# Side-chain swaps in a minibinder for ABC-three component system middle component 6

The target is ABC-three component system middle component 6 from Actinomycetes, possibly just one domain of that protein. Its binding site is largely helical, bordered by an N-terminal loop and short strands.

Target sequence: MRLMLLPTEEIDADQALLSVGATLISLLEAPATVSDLWERFRQHTRRTGCHARVTFDWFALALSMLFTLQVVRWNDDQELERCHAPA

Starting 93-residue minibinder: MEEFKRRARKALEYLDDYVYEALKAQVRVGEEFMGEEFERMSDEEAERELEELFDEIDRVIEEAEERGLDKSLVKAKVAYLLGRVIVILRRLQ

Predicted starting complex, target first:
Amino acid sequence: MRLMLLPTEEIDADQALLSVGATLISLLEAPATVSDLWERFRQHTRRTGCHARVTFDWFALALSMLFTLQVVRWNDDQELERCHAPA
Amino acid sequence: MEEFKRRARKALEYLDDYVYEALKAQVRVGEEFMGEEFERMSDEEAERELEELFDEIDRVIEEAEERGLDKSLVKAKVAYLLGRVIVILRRLQ
């Protein structure tokens, strides 16, 4: 069934979420669909060992966070890309 | 259905342009990666899930107002939860 409504319950979990988000930004040197980014993230965790136990729910929540932090946007081709806006 | 619509409107007051983009991403995530799980839900399970999701949205907003939490994180959590609400509501139609 579902693991939980939100994957985070504590402040330590919020810091882990920020760390996952930072990793996702590093993986967006080139634009990506959601599926592409998820696959890049999985390959990253296999290669490095970092975030090895992050579930898909963590990935989805971190993605929402990137939009609300204004560091990611949708481009004209419906891909995720980094924001370079000055603010 | 009207009760859920009213609760969704309350949650939507938390949205801005960036939260709306996050919400679109979460709906896509739900449709692409969770479609089988949502299709297997009975109507009773779906209604129970909706009630739990809205209760959690209310809890997140109340905690943020009481503690002065980072608004971007609160908005991210609301978009994540509301995306699941939308996907389930589309299934129930």
């Amino acid at each position: 069934m579902r693991l939980m409504l939100l994957p985070t319950e504590e402040i330590d979990a919020d810091q882990a979420l920020l760390s996952v988000g930072a990793t996702l930004i590093s993986l967006l040197e080139a634009p990506a669909t959601v599926s592409d980014l998820w696959e890049r993230f999985r390959q990253h965790t296999r290669r490095t060992g970092c975030h090895a136990r992050v579930t898909f729910d963590w990935f989805a929540l971190a993605l929402s966070m990137l939009f609300t932090l204004q560091v990611v946007r949708w481009n004209d081709d419906q891909e995720l890309e980094r924001c370079h806006a000055p603010a | 259905m009207e009760e859920f619509k009213r609760r969704a409107r309350k949650a939507l007051e938390y949205l801005d342009d960036y939260v709306y983009e996050a919400l679109k991403a979460q709906v896509r995530v739900g449709e692409e990666f969770m479609g089988e799980e949502f299709e297997r839900m009975s109507d009773e399970e779906a209604e129970r899930e909706l009630e739990e999701l809205f209760d959690e949205i209310d809890r997140v907003i109340e905690e943020a107002e009481e503690r002065g939490l980072d608004k971007s994180l609160v908005k991210a959590k609301v978009a994540y939860l509301l995306g699941r609400v939308i996907v389930i509501l589309r299934r129930l139609q």

The binder initially uses helix 2 to cover target Phe56, Phe67 and Trp74, while helix 4 reaches target Leu6, Leu61 and Thr68. All structures and outcomes here are computed predictions, with no experimental check. Each design applies swaps to the template, meaning the best binder so far.

## Design 1: Y80N

Y80N is predicted to bind more weakly than the template. Binder Tyr80, on helix 4, rests against target Leu6, Pro7, Ala60 and Leu61. With asparagine, the model cannot place the binder reliably; a small polar amide probably covers this nonpolar patch poorly.

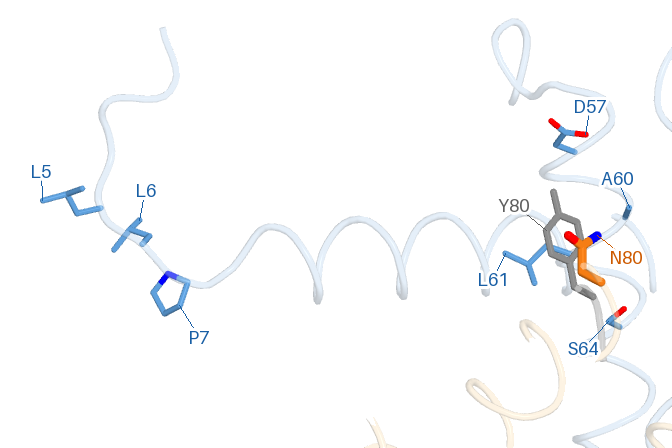
Y80N near target Leu6, Pro7, Ala60 and Leu61, with the old side chain gray, the new one orange and target residues blue. Dashes in these pictures mark polar contacts in a single prediction; only those that persist from model to model count as bonds in the text.

## Design 2: E49I/L73R

The calculation disfavors E49I/L73R. In the template, binder Glu49 on helix 3 touches target Arg2, and Leu73 on helix 4 touches target Asp14. Arginine could in principle pair with that aspartate, but no dependable complex emerges, and neither swap can be blamed separately.

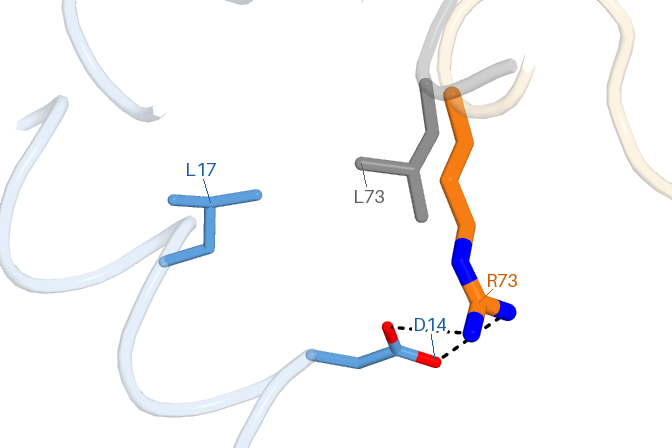
L73R beside target Asp14 and Leu17.

## Design 3: F33Y/L81R

F33Y/L81R scores below the template. Binder Phe33 on helix 2 lies against target Ser35, Trp38 and Phe56, while Leu81 on helix 4 meets target Leu5 and Leu6. Both swaps add polarity at mostly greasy contacts, which may explain why the binding mode becomes uncertain.

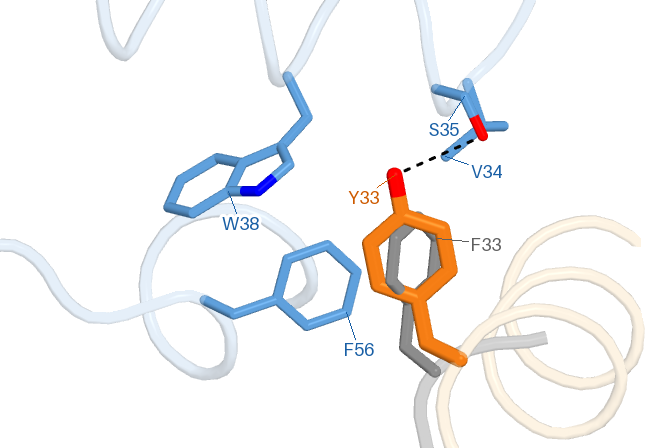
F33Y among target Val34, Ser35, Trp38 and Phe56.

## Design 4: E21L/R84H

E21L/R84H is expected to reduce affinity. Binder Glu21 on helix 2 contacts target Phe67 and hydrogen-bonds to Trp74; Arg84 on helix 4 forms a salt bridge with target Asp57. Leucine has no polar tip, and histidine is short and mostly neutral. Either change could underlie the unreliable placement that results.

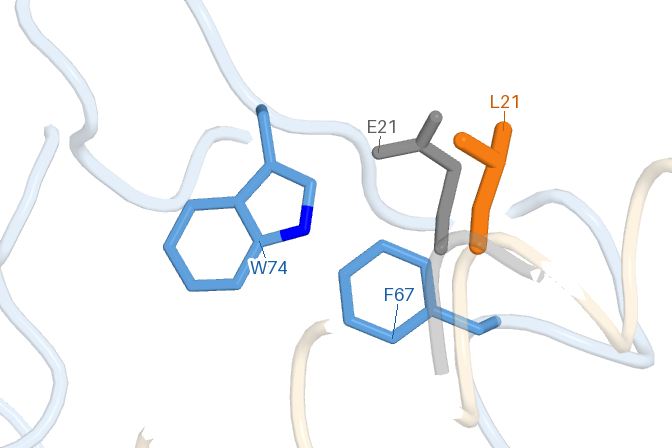
E21L beside target Phe67 and Trp74.

## Design 5: K77Y

K77Y is predicted to be harmful. Binder Lys77, on helix 4, leans on target Leu6 and forms a salt bridge with Asp14. Tyrosine gives up that charge pairing, apparently without enough compensation in this template, and the modelled complex is too uncertain to read.

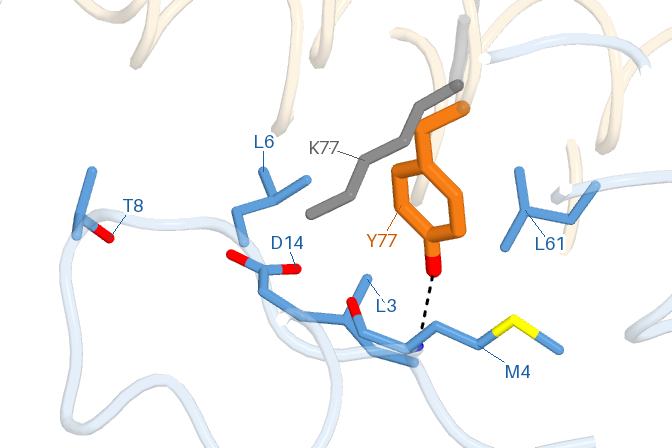
K77Y near target Leu6, Asp14 and Leu61.

## Design 6: Y18L

Y18L scores below the template. Binder Tyr18, on helix 2, lies against target Gln70. Leucine lacks the flat ring and hydroxyl that can suit an amide neighbor, though this explanation is tentative because the variant has no trustworthy docked structure.

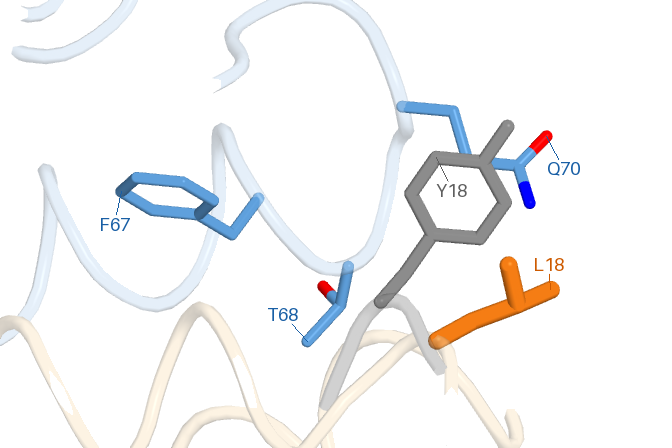
Y18L near target Phe67, Thr68 and Gln70.

## Design 7: K77Y/L81Y

K77Y/L81Y is predicted to bind more tightly and becomes the template. Binder Tyr77 keeps the contact with target Leu6 and trades the Asp14 salt bridge for packing against Leu61. Tyr81 exchanges leucine's contacts with target Leu5 and Leu6 for a hydrogen bond to the Met4 backbone. Elsewhere, binder Leu53 leaves target Leu5, and binder Tyr80 leaves target Leu6.

Since K77Y alone is disfavored, Tyr81 evidently matters, perhaps by changing how the N-terminal loop sits. L81Y is not tested alone, so the pair carries forward together.

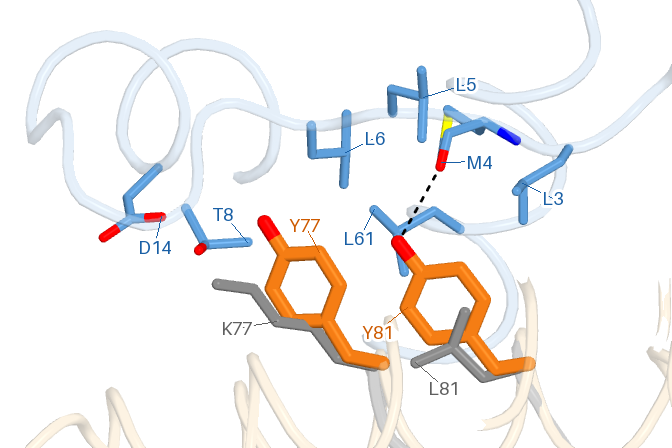
K77Y/L81Y near target Met4, Leu5, Leu6, Asp14 and Leu61.

## Design 8: V29L

V29L is expected to enhance affinity, and the template takes it on. Binder Val29 on helix 2 reaches only target Phe56, whereas leucine also meets Val34, Phe59 and Ala60. The longer side chain appears to fill a hydrophobic pocket more completely. Binder Tyr80 also picks up target Leu3.

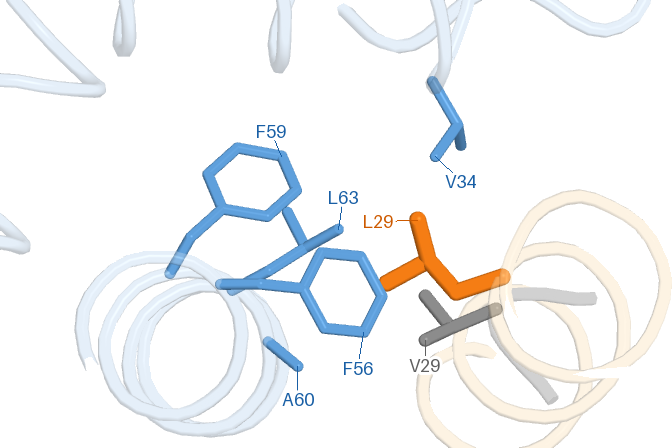
V29L among target Val34, Phe56, Phe59, Ala60 and Leu63.

## Design 9: L29A

L29A scores far below the template. Alanine keeps target Phe56 but loses Val34, Phe59 and Ala60, and a new contact between binder Tyr80 and target Asp57 does not make up for it. Together with valine, this suggests that the pocket rewards nonpolar bulk, at least up to leucine's size.

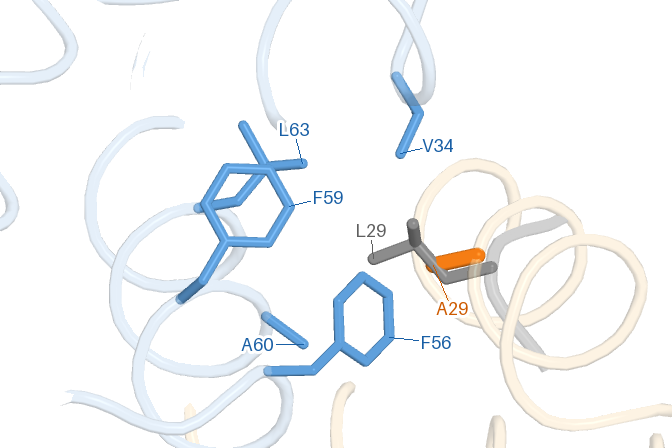
L29A among target Val34, Phe56, Phe59, Ala60 and Leu63.

## Design 10: Q26Y/Y81F

Q26Y/Y81F is predicted to bind much more weakly. Binder Gln26 on helix 2 hydrogen-bonds to target Ser64 and the Ala60 backbone, while Tyr81 now only grazes target Leu3 and Leu5. No convincing complex forms. A bulky ring may fit poorly in place of the glutamine, but the loss of Tyr81's hydroxyl could also contribute.

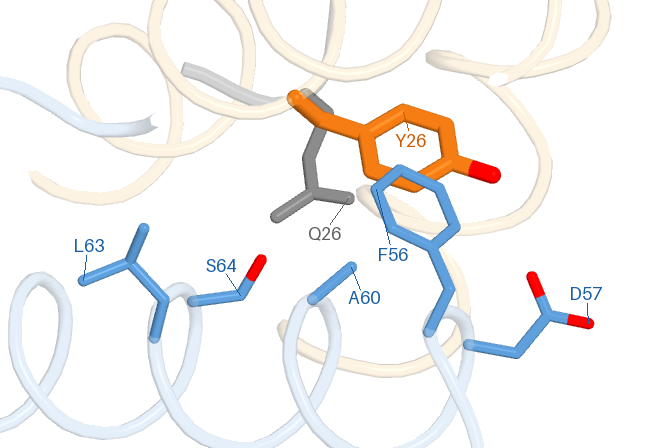
Q26Y near target Phe56, Asp57, Ala60 and Ser64.

## Design 11: E21Q

The calculation favors E21Q, which joins the template. Like the glutamate, binder Gln21 lies against target Phe67 and Trp74 and hydrogen-bonds to Trp74 through the backbone. Its own contacts therefore do not explain the gain. A neutral amide may be easier to bury beside aromatic rings, and nearby binder Lys24 gains a hydrogen bond to target Gln78.

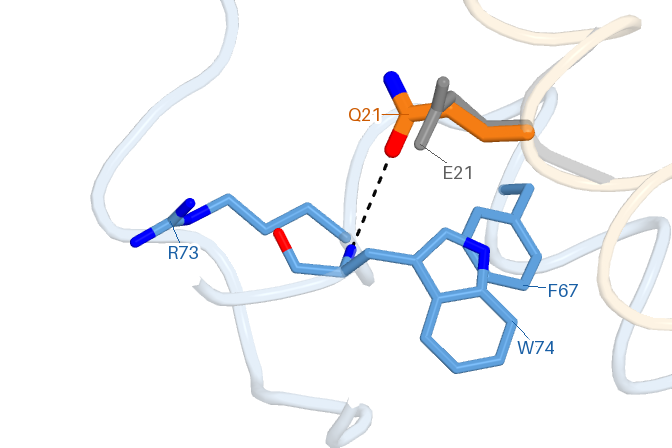
E21Q beside target Phe67, Arg73 and Trp74.

## Design 12: K24R/R28E

K24R/R28E scores about level with the template, which stays. On binder helix 2, Arg24 reproduces lysine's contact with target Trp74 and its hydrogen bond to Gln78, as another long, basic side chain plausibly would. Glu28 settles against Trp74, where Arg28 only brushes Trp74 and Gln78.

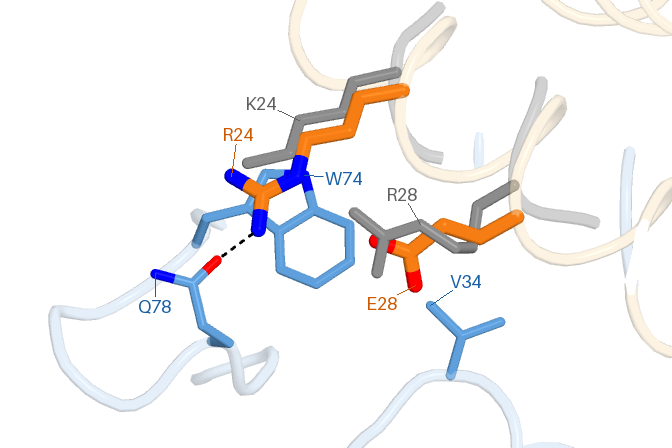
K24R/R28E near target Val34, Trp74 and Gln78.

## Design 13: Y81R

Y81R is expected to reduce affinity sharply. Binder Tyr81 lightly touches target Met4 and Leu5, while arginine holds no lasting contact and the binder shifts. Binder Tyr18 loses its hydrogen bond to target Gln70, and binder Ser72 detaches from target Thr68. New contacts, binder Arg28 with target Val34 and binder Ala76 with target Thr68, do not compensate.

Tyr81's faint contacts hardly explain so large an effect. It may help position helix 4, or a charge may be unwelcome here, which would also fit F33Y/L81R.

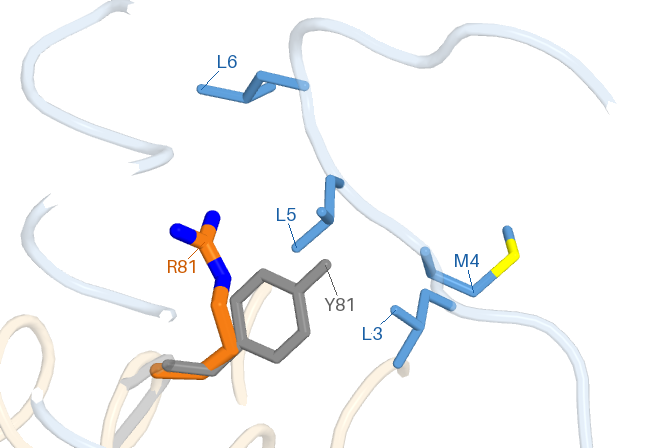
Y81R beside target Leu3, Met4, Leu5 and Leu6.

## Design 14: L53Y

L53Y is predicted to be harmless but no help, and is not kept. Binder Leu53 on helix 3 no longer has a persistent target partner, and tyrosine merely skims target Met1. The position seems too peripheral for the ring to matter.

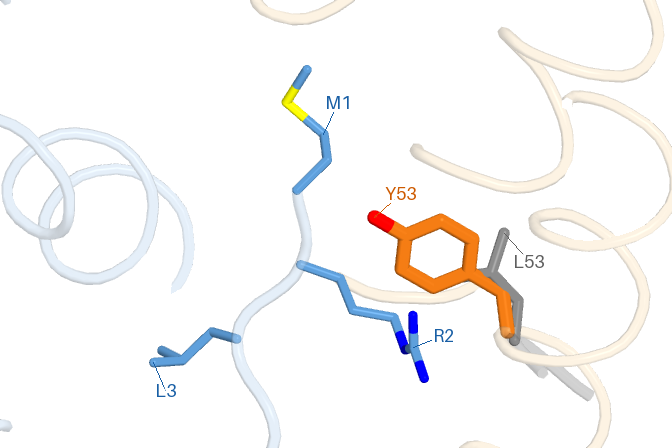
L53Y near target Met1, Arg2 and Leu3.

## Design 15: R28E

R28E leaves predicted affinity essentially unchanged, so the template stands. Binder Glu28 again rests on target Trp74, replacing arginine's glancing contacts with Trp74 and Gln78. Charge seems unimportant here, and the matching result for K24R/R28E implies that K24R has little effect too.

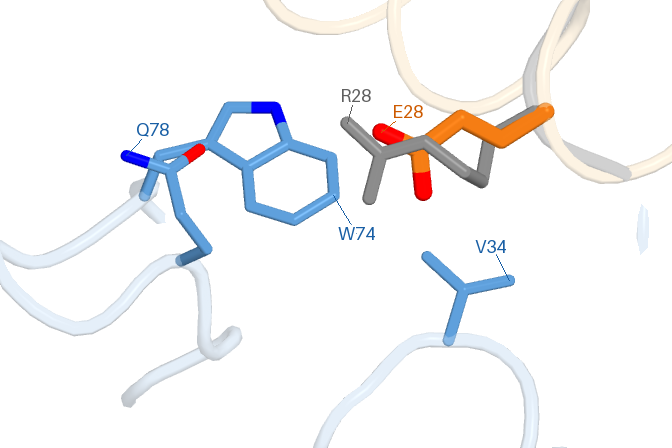
R28E near target Val34, Trp74 and Gln78.

## Design 16: L29K/A79S

The calculation strongly disfavors L29K/A79S. Binder Leu29 fills the pocket of target Val34, Phe56, Phe59 and Ala60, whereas Ala79 on helix 4 just skirts target Ser64. The variant cannot be docked with confidence. Burying lysine's charge is the likelier cause, although serine's share is not isolated.

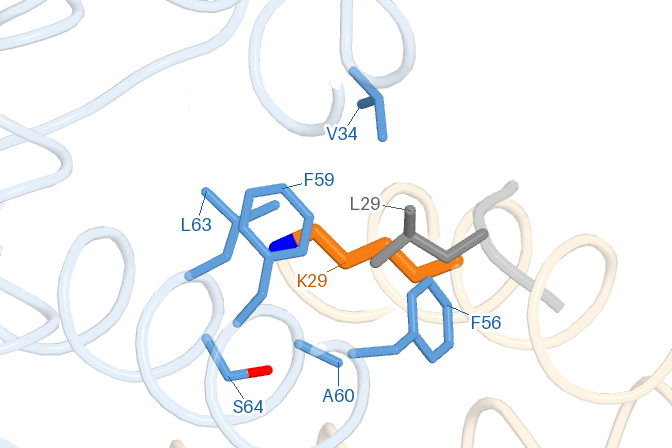
L29K, laid onto the template's pose, among target Val34, Phe56, Phe59 and Ala60.

## The resulting binder

The best binder is design 11, carrying E21Q/V29L/K77Y/L81Y. It scores far above the starting design, and its interface is predicted with confidence.

Final sequence: MEEFKRRARKALEYLDDYVYQALKAQVRLGEEFMGEEFERMSDEEAERELEELFDEIDRVIEEAEERGLDKSLVKAYVAYYLGRVIVILRRLQ

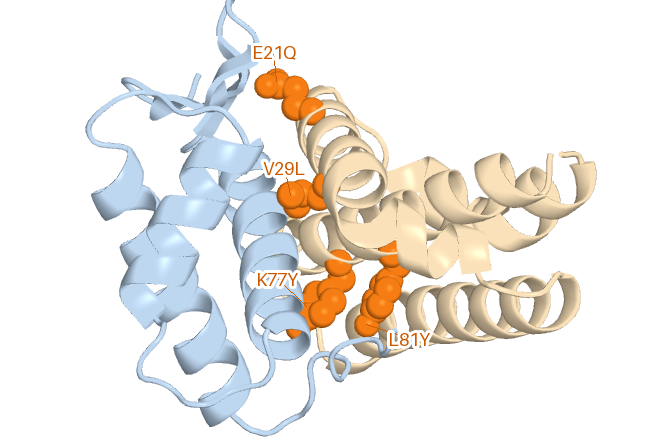
The final complex, with the target pale blue, the binder pale orange and side chains that differ from the start as orange spheres.

## What this target wants

On binder helix 2, the predictions favor leucine at position 29, filling the pocket around target Phe56 and Phe59, and neutral glutamine at 21, against target Phe67 and Trp74. Tyr18 is preferred to leucine beside target Gln70. Gln26 hydrogen-bonds to target Ala60 and Ser64, and Phe33 covers target Trp38 and Phe56; both look worth keeping, though each is changed only in a paired swap.

On helix 4, the predictions favor Tyr80 over target Ala60 and Leu61, and Tyr77 against target Pro7 and Leu61 when accompanied by Tyr81. Binder Ser72, Lys75 and Ala76 add untested contacts along the target helix from Ser64 to Leu69. Positions 24, 28 and 53 tolerate the swaps tried.

The calculations argue against shrinking binder residue 29, placing a small polar group at 80, putting arginine at 81 or introducing Tyr77 alone, and probably against a charge at 29.